A nanobody against a bacterial DM2 domain

A phenylalanine stood out from a helix of our target, a DM2 domain-containing protein from Pseudomonadota, and offered its ring to the binder. Every structure and binding effect described here came from computation, and none was measured.

The target sequence was: MTPSPELAEIVGAAPLPRTEVIKKTWEHIKKHDLQDPANKRMVNADAKLRPIFGKPQVSMFEMTKLLNAHLR

The starting nanobody was: QVQLQESGGGLVQAGDSLRLSCAASGRLLDDNLVGWFRQAPGKEREFVAASLLRTFYADSVKGRFTISRNNAKNTVYLQMNSLKPEDTAVYYCVAQYEVYDDDSDGDVLEDYWGQGTQVTVSS

Computed backbone of the complex, before any changes:
Amino acid sequence: MTPSPELAEIVGAAPLPRTEVIKKTWEHIKKHDLQDPANKRMVNADAKLRPIFGKPQVSMFEMTKLLNAHLR
Amino acid sequence: QVQLQESGGGLVQAGDSLRLSCAASGRLLDDNLVGWFRQAPGKEREFVAASLLRTFYADSVKGRFTISRNNAKNTVYLQMNSLKPEDTAVYYCVAQYEVYDDDSDGDVLEDYWGQGTQVTVSS
Repeated sequence: MTPSPELAEIVGAAPLPRTEVIKKTWEHIKKHDLQDPANKRMVNADAKLRPIFGKPQVSMFEMTKLLNAHLR
Repeated sequence: QVQLQESGGGLVQAGDSLRLSCAASGRLLDDNLVGWFRQAPGKEREFVAASLLRTFYADSVKGRFTISRNNAKNTVYLQMNSLKPEDTAVYYCVAQYEVYDDDSDGDVLEDYWGQGTQVTVSS
């Protein structure tokens, strides 16, 4: 599946499976400490995630749906 | 069509263990996101645990509860140890599945929920 330009900033532009997109996105989240410390199921958007999330914070269940919407 | 069926709830004493099961039918769980939520009377449904590549837990259950799955049995589990009265709730399993959406002319992810199983922990 091919990432959108926005998602490619995180996972690269080359086609890859949805599981790899999720893995690379979680690596980004952990690297930048984007989980809400009071509610670890929630992810806070940084500058790269904000165009994908469309809002400052999403649950991990919402995040998988938003990432999927950015794959072709 | 996907159906999720929880089992294993019941009445136990504080300090006891219970194991919840969630059998999926209709479609395979595969590597999809699965999880457990709970709802106590008069409260909103709250996150308990999830599994997608790794496991995630609410702080209130971390170290006591373990989510697992057996894809050969198409079943998700929640092992609950050292139960407290505060764990009393209806427990729901959830799984995400890819479904085709005519409006977007492509696949989307949708959440499917079980009916819930009651867990009651007396002091």

Numbering ran sequentially along each chain, without an antibody scheme. That ring, the target's Phe61, was surrounded by binder residues Leu33, Phe37, Ala50, Val94 and Gln96. Nearby, the target's Ile22, Trp26 and Met60 offered more nonpolar surface, bordered by positive residues including Arg18, Lys30 and Lys65. Each variant was made from the running best and compared with it.

V108I, in CDR3, left predicted affinity about the same. Valine only grazed the target's Asn68, and isoleucine did likewise, so the extra carbon apparently found nothing to do. The starting design remained the running best.

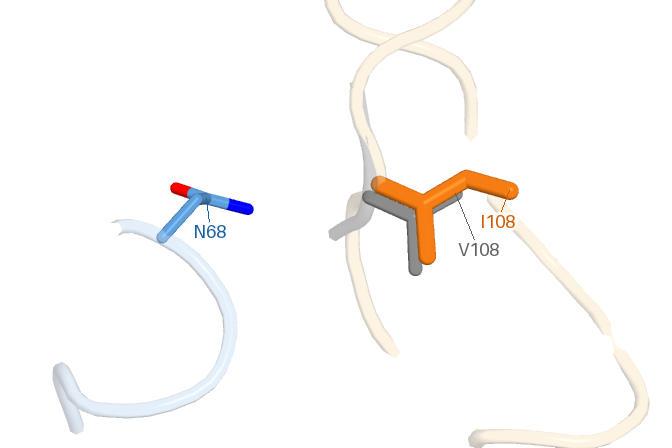
V108I beside target Asn68, with the old side chain in gray, the new one in orange and target residues in blue. The close-ups each come from a single predicted structure, whose polar contacts are dashed; a bond that most other predictions lack is treated as absent in the text.

R54K, in CDR2, also made no appreciable difference to predicted binding and was not kept. Arginine had placed a positive charge near the target's Lys30, and lysine preserved that potentially repulsive pairing.

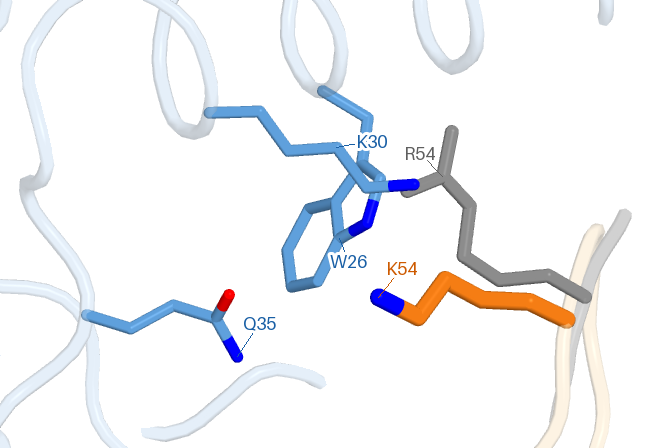
R54K with target Trp26, Lys30 and Gln35.

F56Q/L109A was predicted to impair binding. The binder's Phe56 had rested against target Trp26 and Met60, and its Leu109 against target Arg18, Thr64, Lys65 and Asn68. The variant could not be placed reliably. Losing nonpolar surface may have hurt, but neither mutation could be blamed individually.

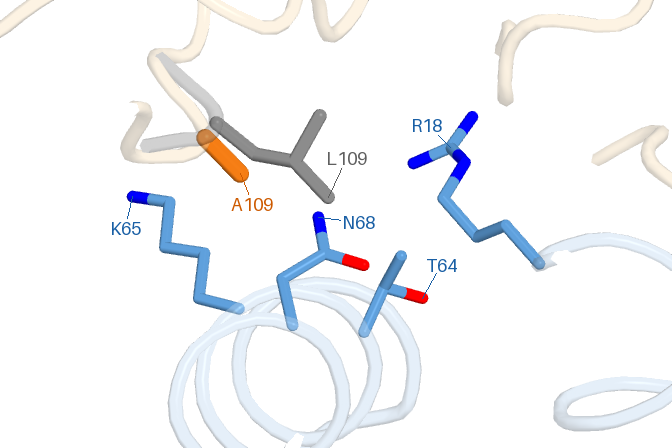
L109A with target Arg18, Thr64, Lys65 and Asn68.

E98Y, in CDR3, was predicted to boost binding greatly. Glutamate had formed a salt bridge with the target's Arg18, whereas tyrosine lay against both Arg18 and Asn68. Elsewhere in the binder, Asp107 took over the bridge, Asp31 met target Thr19, and Leu109 let go of Asn68. An aromatic ring suits the broad face of an arginine, so the design plausibly gained packing while keeping a charge pair. This became the running best.

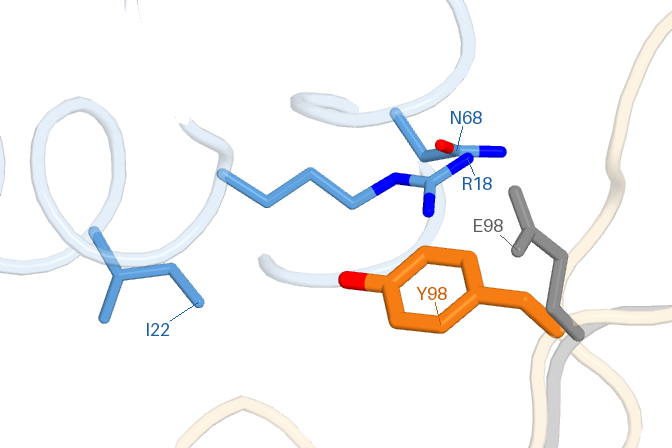
E98Y with target Arg18, Ile22 and Asn68.

With L109F, predicted affinity decreased sharply. Leucine had been leaning on the target's Thr64 and Lys65, and with phenylalanine no dependable binding arrangement emerged. The rigid ring may have been too bulky for this part of CDR3.

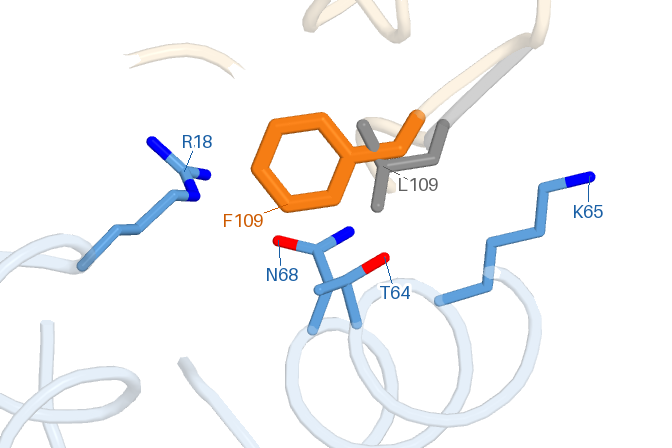
L109F with target Arg18, Thr64, Lys65 and Asn68.

A50P was expected to be a much weaker binder. This small CDR2 alanine had fitted against the target's Met60 and Phe61, and the variant's position was uncertain. Proline restricts the backbone and cannot donate a backbone hydrogen bond, so it may have distorted the strand beside Phe61.

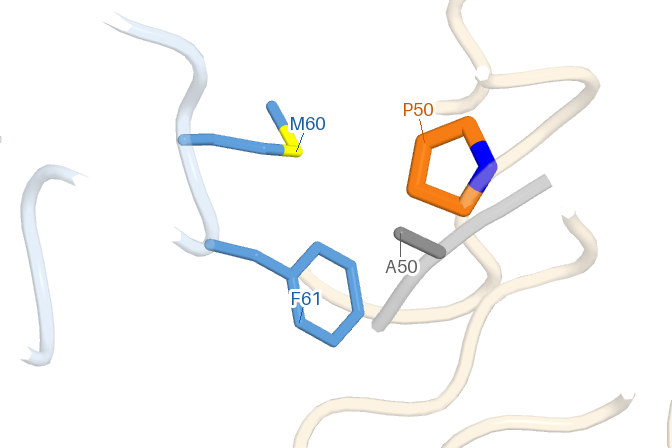
A50P with target Met60 and Phe61.

R54M/L109G outperformed the running best in silico. The binder's Arg54, by then hydrogen-bonded to target Gln35, gave way to a methionine lying against target Trp26. Glycine gave up the leucine's packing on target Thr64 and Lys65, only brushing Lys65 and Asn68. The salt bridge to target Arg18 passed from the binder's Asp107 to its Asp31, while its Gln96 gained contact with Lys65 and its Ala50 lost target Met60.

Methionine suits an aromatic neighbour and brings no charge to a positive region, and glycine may have let CDR3 settle differently. Their contributions could not be separated, and both were carried forward.

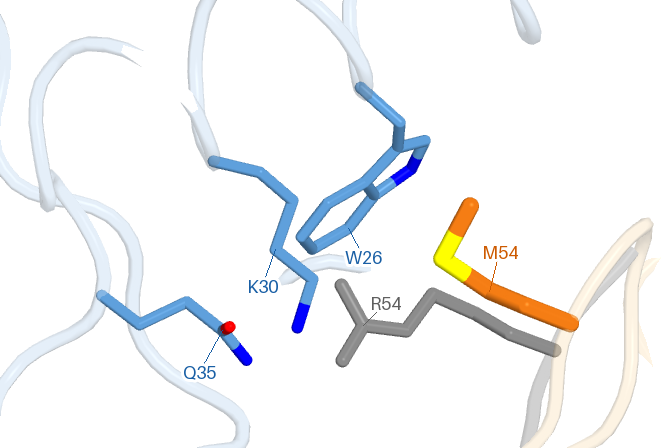
R54M with target Trp26, Lys30 and Gln35.

D30Q, in CDR1, was predicted to diminish binding severely and left the binder without a trustworthy placement. The aspartate had only skimmed the target's Thr19, so direct contact did not explain the loss. It may have helped shape the loop.

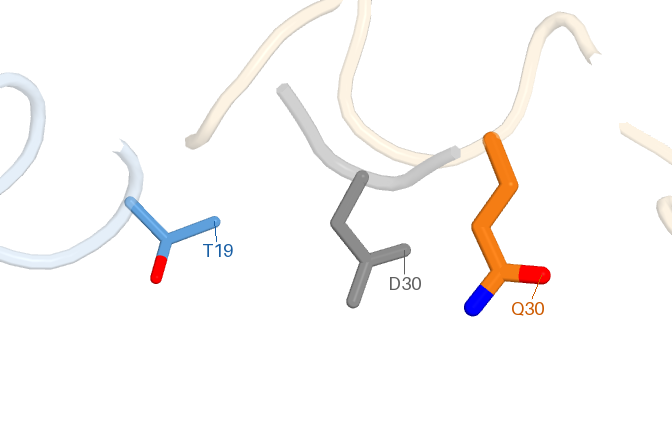
D30Q near target Thr19, with the variant laid onto the earlier design's pose.

Y98E, which restored the original glutamate, underperformed badly in silico. It removed the ring that lay on the target's Arg18 and Asn68, and no convincing complex was found. This supported the inference that packing served better here than charge.

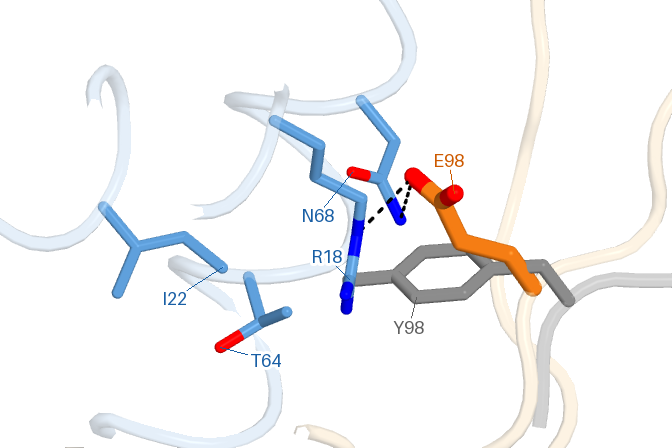
Y98E with target Arg18, Ile22, Thr64 and Asn68.

For D31V, predicted affinity decreased steeply. This CDR1 aspartate had touched the target's Arg18 and Thr19 and formed a salt bridge with the arginine. The variant's placement was unresolved, but valine could not have supplied that charge, a likely cause of the loss.

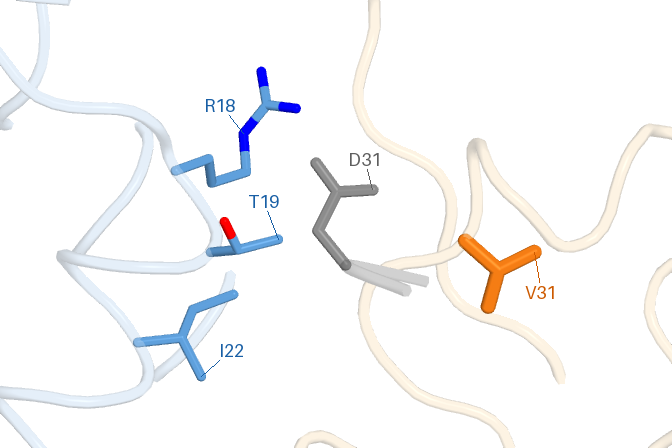
D31V with target Arg18, Thr19 and Ile22, the variant laid onto the earlier design's pose.

Y98Q was expected to be a weaker binder. Glutamine still lay against the target's Arg18 and made a hydrogen bond to its Asn68, but the backbone of the binder's Asp107 lost its own bond to Asn68. An amide apparently replaced only part of what the ring provided, and tyrosine stayed.

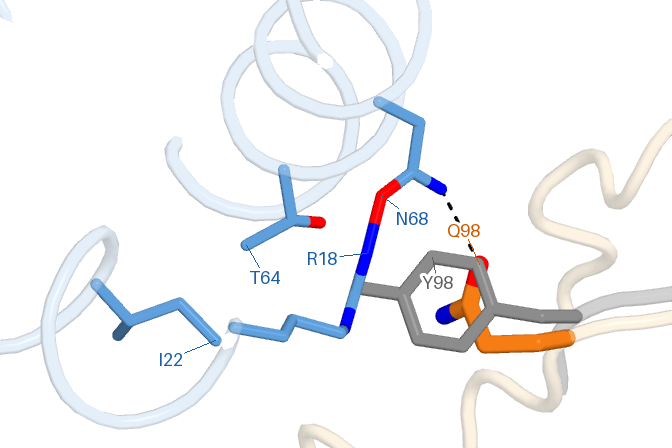
Y98Q with target Arg18, Ile22, Thr64 and Asn68.

L33V, in CDR1, was predicted to impair binding substantially. Leucine had reached both Met60 and Phe61 of the target, while the shorter valine reached only Phe61. The binder's Ala50 regained contact with Met60, which evidently did not compensate.

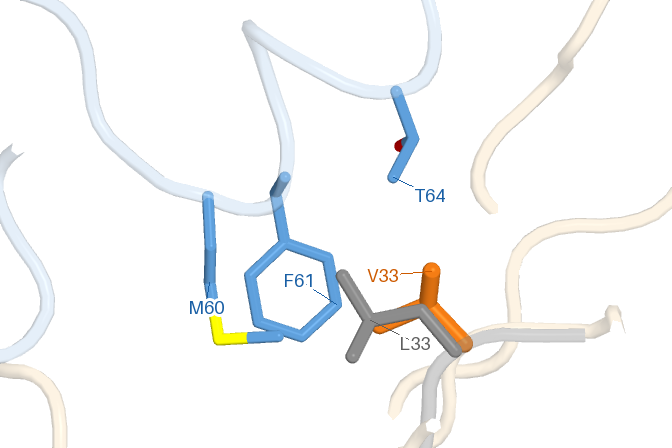
L33V with target Met60, Phe61 and Thr64.

L33W also underperformed by a wide margin in silico. Tryptophan kept the leucine's contacts with target Met60 and Phe61, but the binder's Val94 lost its contact with Phe61. The larger ring probably crowded the pocket, suggesting that fit mattered more than sheer nonpolar area.

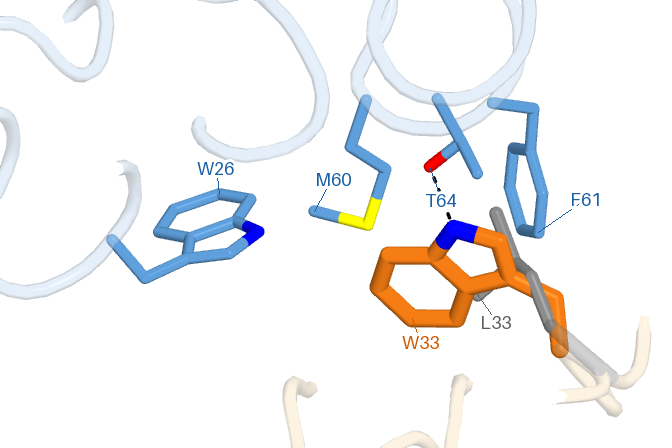
L33W with target Trp26, Met60, Phe61 and Thr64.

L33P/V108I was expected to be a far weaker binder, and no reliable complex was obtained. The binder's Leu33 had covered target Met60 and Phe61, while its Val108 had scarcely reached target Asn68. Since V108I alone had been neutral in the starting design, the short, constraining proline was the likelier cause.

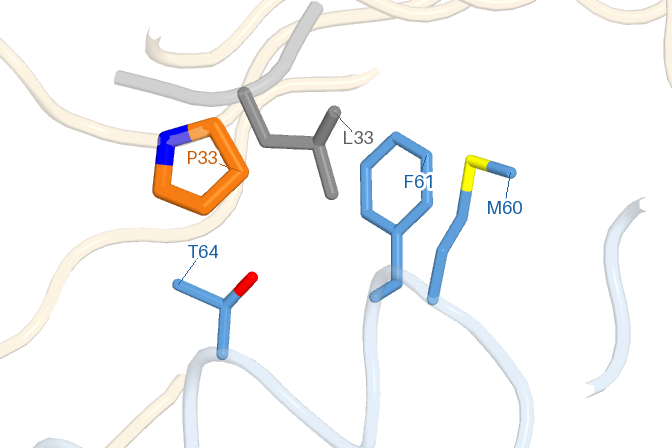
L33P with target Met60, Phe61 and Thr64.

D111L, in CDR3, was predicted to diminish binding markedly. Aspartate had formed a salt bridge with the target's Lys65, whereas leucine made only glancing contact with its Phe61. The binder's Gln96 also came away from Lys65. The charge pair had probably helped hold that lysine against the binder.

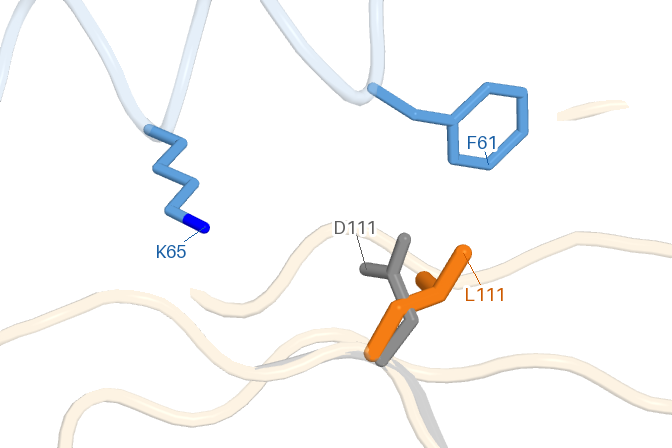
D111L with target Phe61 and Lys65.

With L52I, in CDR2, predicted affinity increased. Both side chains sat against the target's Ile22, so the contacts did not explain the gain. Isoleucine branches closer to the backbone and may have fitted more snugly or steadied the loop. This variant became the running best.

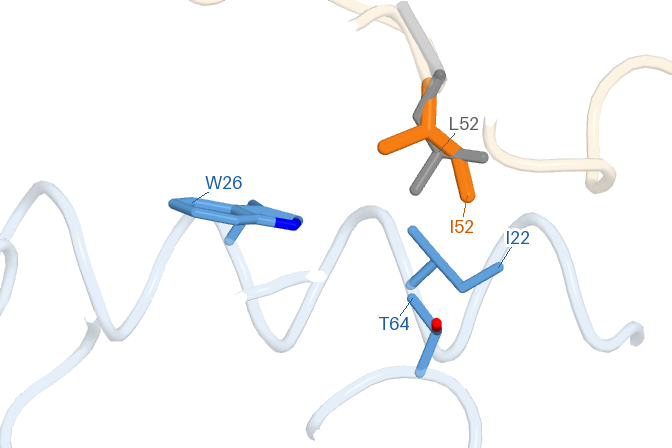
L52I with target Ile22, Trp26 and Thr64.

G35V/Q96S was predicted to impair binding heavily. Valine at binder position 35 pressed on the target's Phe61, which glycine had hardly reached. But the binder's Gln96 had hydrogen-bonded to target Thr64 and the Phe61 backbone and rested on Lys65, and serine only grazed these residues. The binder's Ala50, Phe56 and Tyr98 gained contacts with target Met60, Lys30 and Thr64, respectively. Lost hydrogen bonds, crowding by valine, or both could have outweighed those additions.

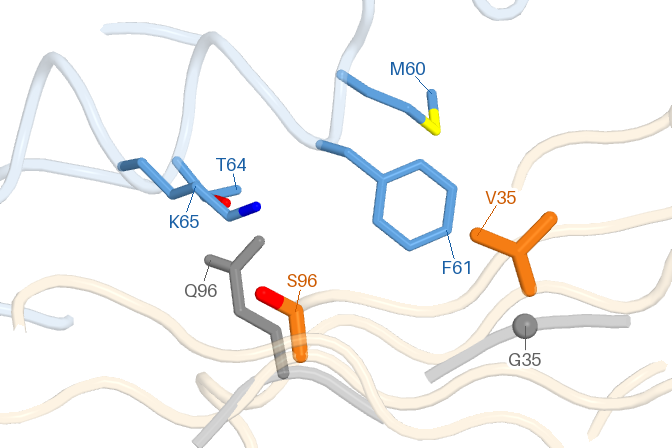
G35V/Q96S with target Met60, Phe61, Thr64 and Lys65.

D31Q/F56M fell far behind the running best in silico. Glutamine at binder position 31 touched target Thr19 but gave up the aspartate's packing and salt bridge with target Arg18. Methionine kept the phenylalanine's contacts with target Trp26 and Met60, and the binder's Ala50 again met Met60. The lost bridge was a plausible cause, consistent with D31V, though losing the ring may also have mattered.

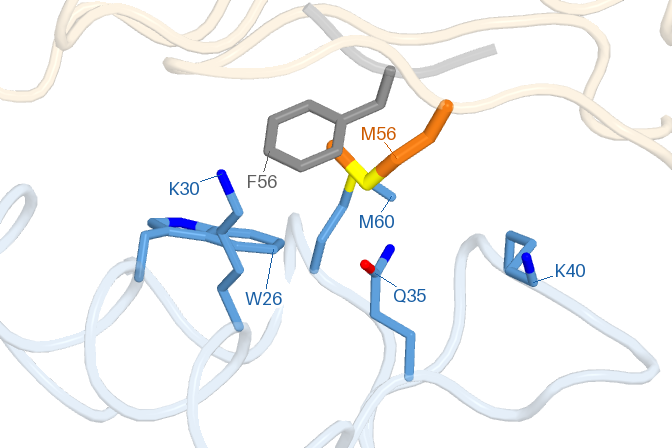
F56M with target Trp26, Lys30, Gln35, Lys40 and Met60.

D30E was expected to be a weaker binder. Aspartate had lightly brushed the target's Thr19, while glutamate made no lasting contact, and the binder's Asp31 lost its packing and salt bridge with target Arg18. Together with D30Q, this suggested that the short aspartate helped position its neighbour, and that keeping the charge was not enough.

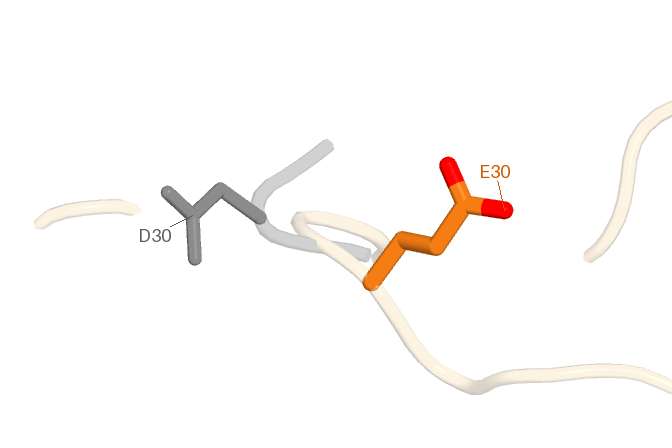
D30E, with the old binder laid onto the new pose and no target residue close enough to be drawn.

The best design overall carried L52I/R54M/E98Y/L109G. It was expected to be a much stronger binder than the starting nanobody, and its interface was modelled with confidence.

Its sequence was: QVQLQESGGGLVQAGDSLRLSCAASGRLLDDNLVGWFRQAPGKEREFVAASILMTFYADSVKGRFTISRNNAKNTVYLQMNSLKPEDTAVYYCVAQYYVYDDDSDGDVGEDYWGQGTQVTVSS

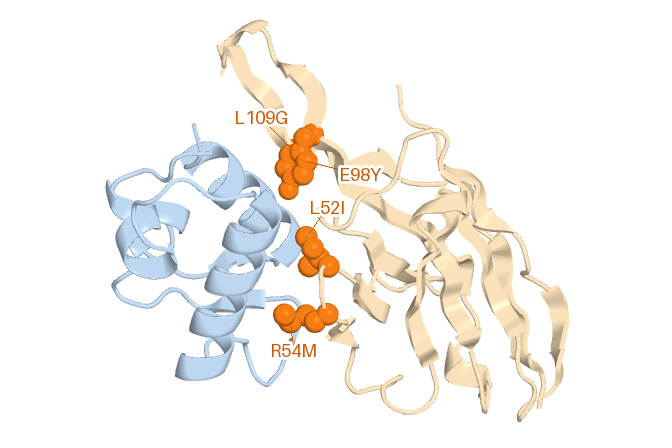
The final complex, with the target in pale blue, the binder in pale orange and the side chains that differ from the start as orange spheres.

So what did this target want? The predictions favored a closely fitted nonpolar pocket around its Phe61, built from the binder's Leu33, Phe37, Ala50 and Val94, with Gln96 supplying hydrogen bonds at the rim. Along the target's Ile22, Trp26 and Met60, they favored the nonpolar CDR2 side chains Ile52, Leu53, Met54 and Phe56, although Leu53 was never varied and Met54 arrived together with Gly109. For the target's Arg18, they favored a tyrosine ring at binder position 98 and an aspartate at 31, with Asp30 beside it. For its Lys65, they favored an aspartate at binder position 111.

The predictions argued against shrinking or enlarging the binder's Leu33, putting proline into the pocket, placing a bulky ring at 109, removing the acids that paired with target Arg18 and Lys65, or altering Asp30 just because it made so little contact.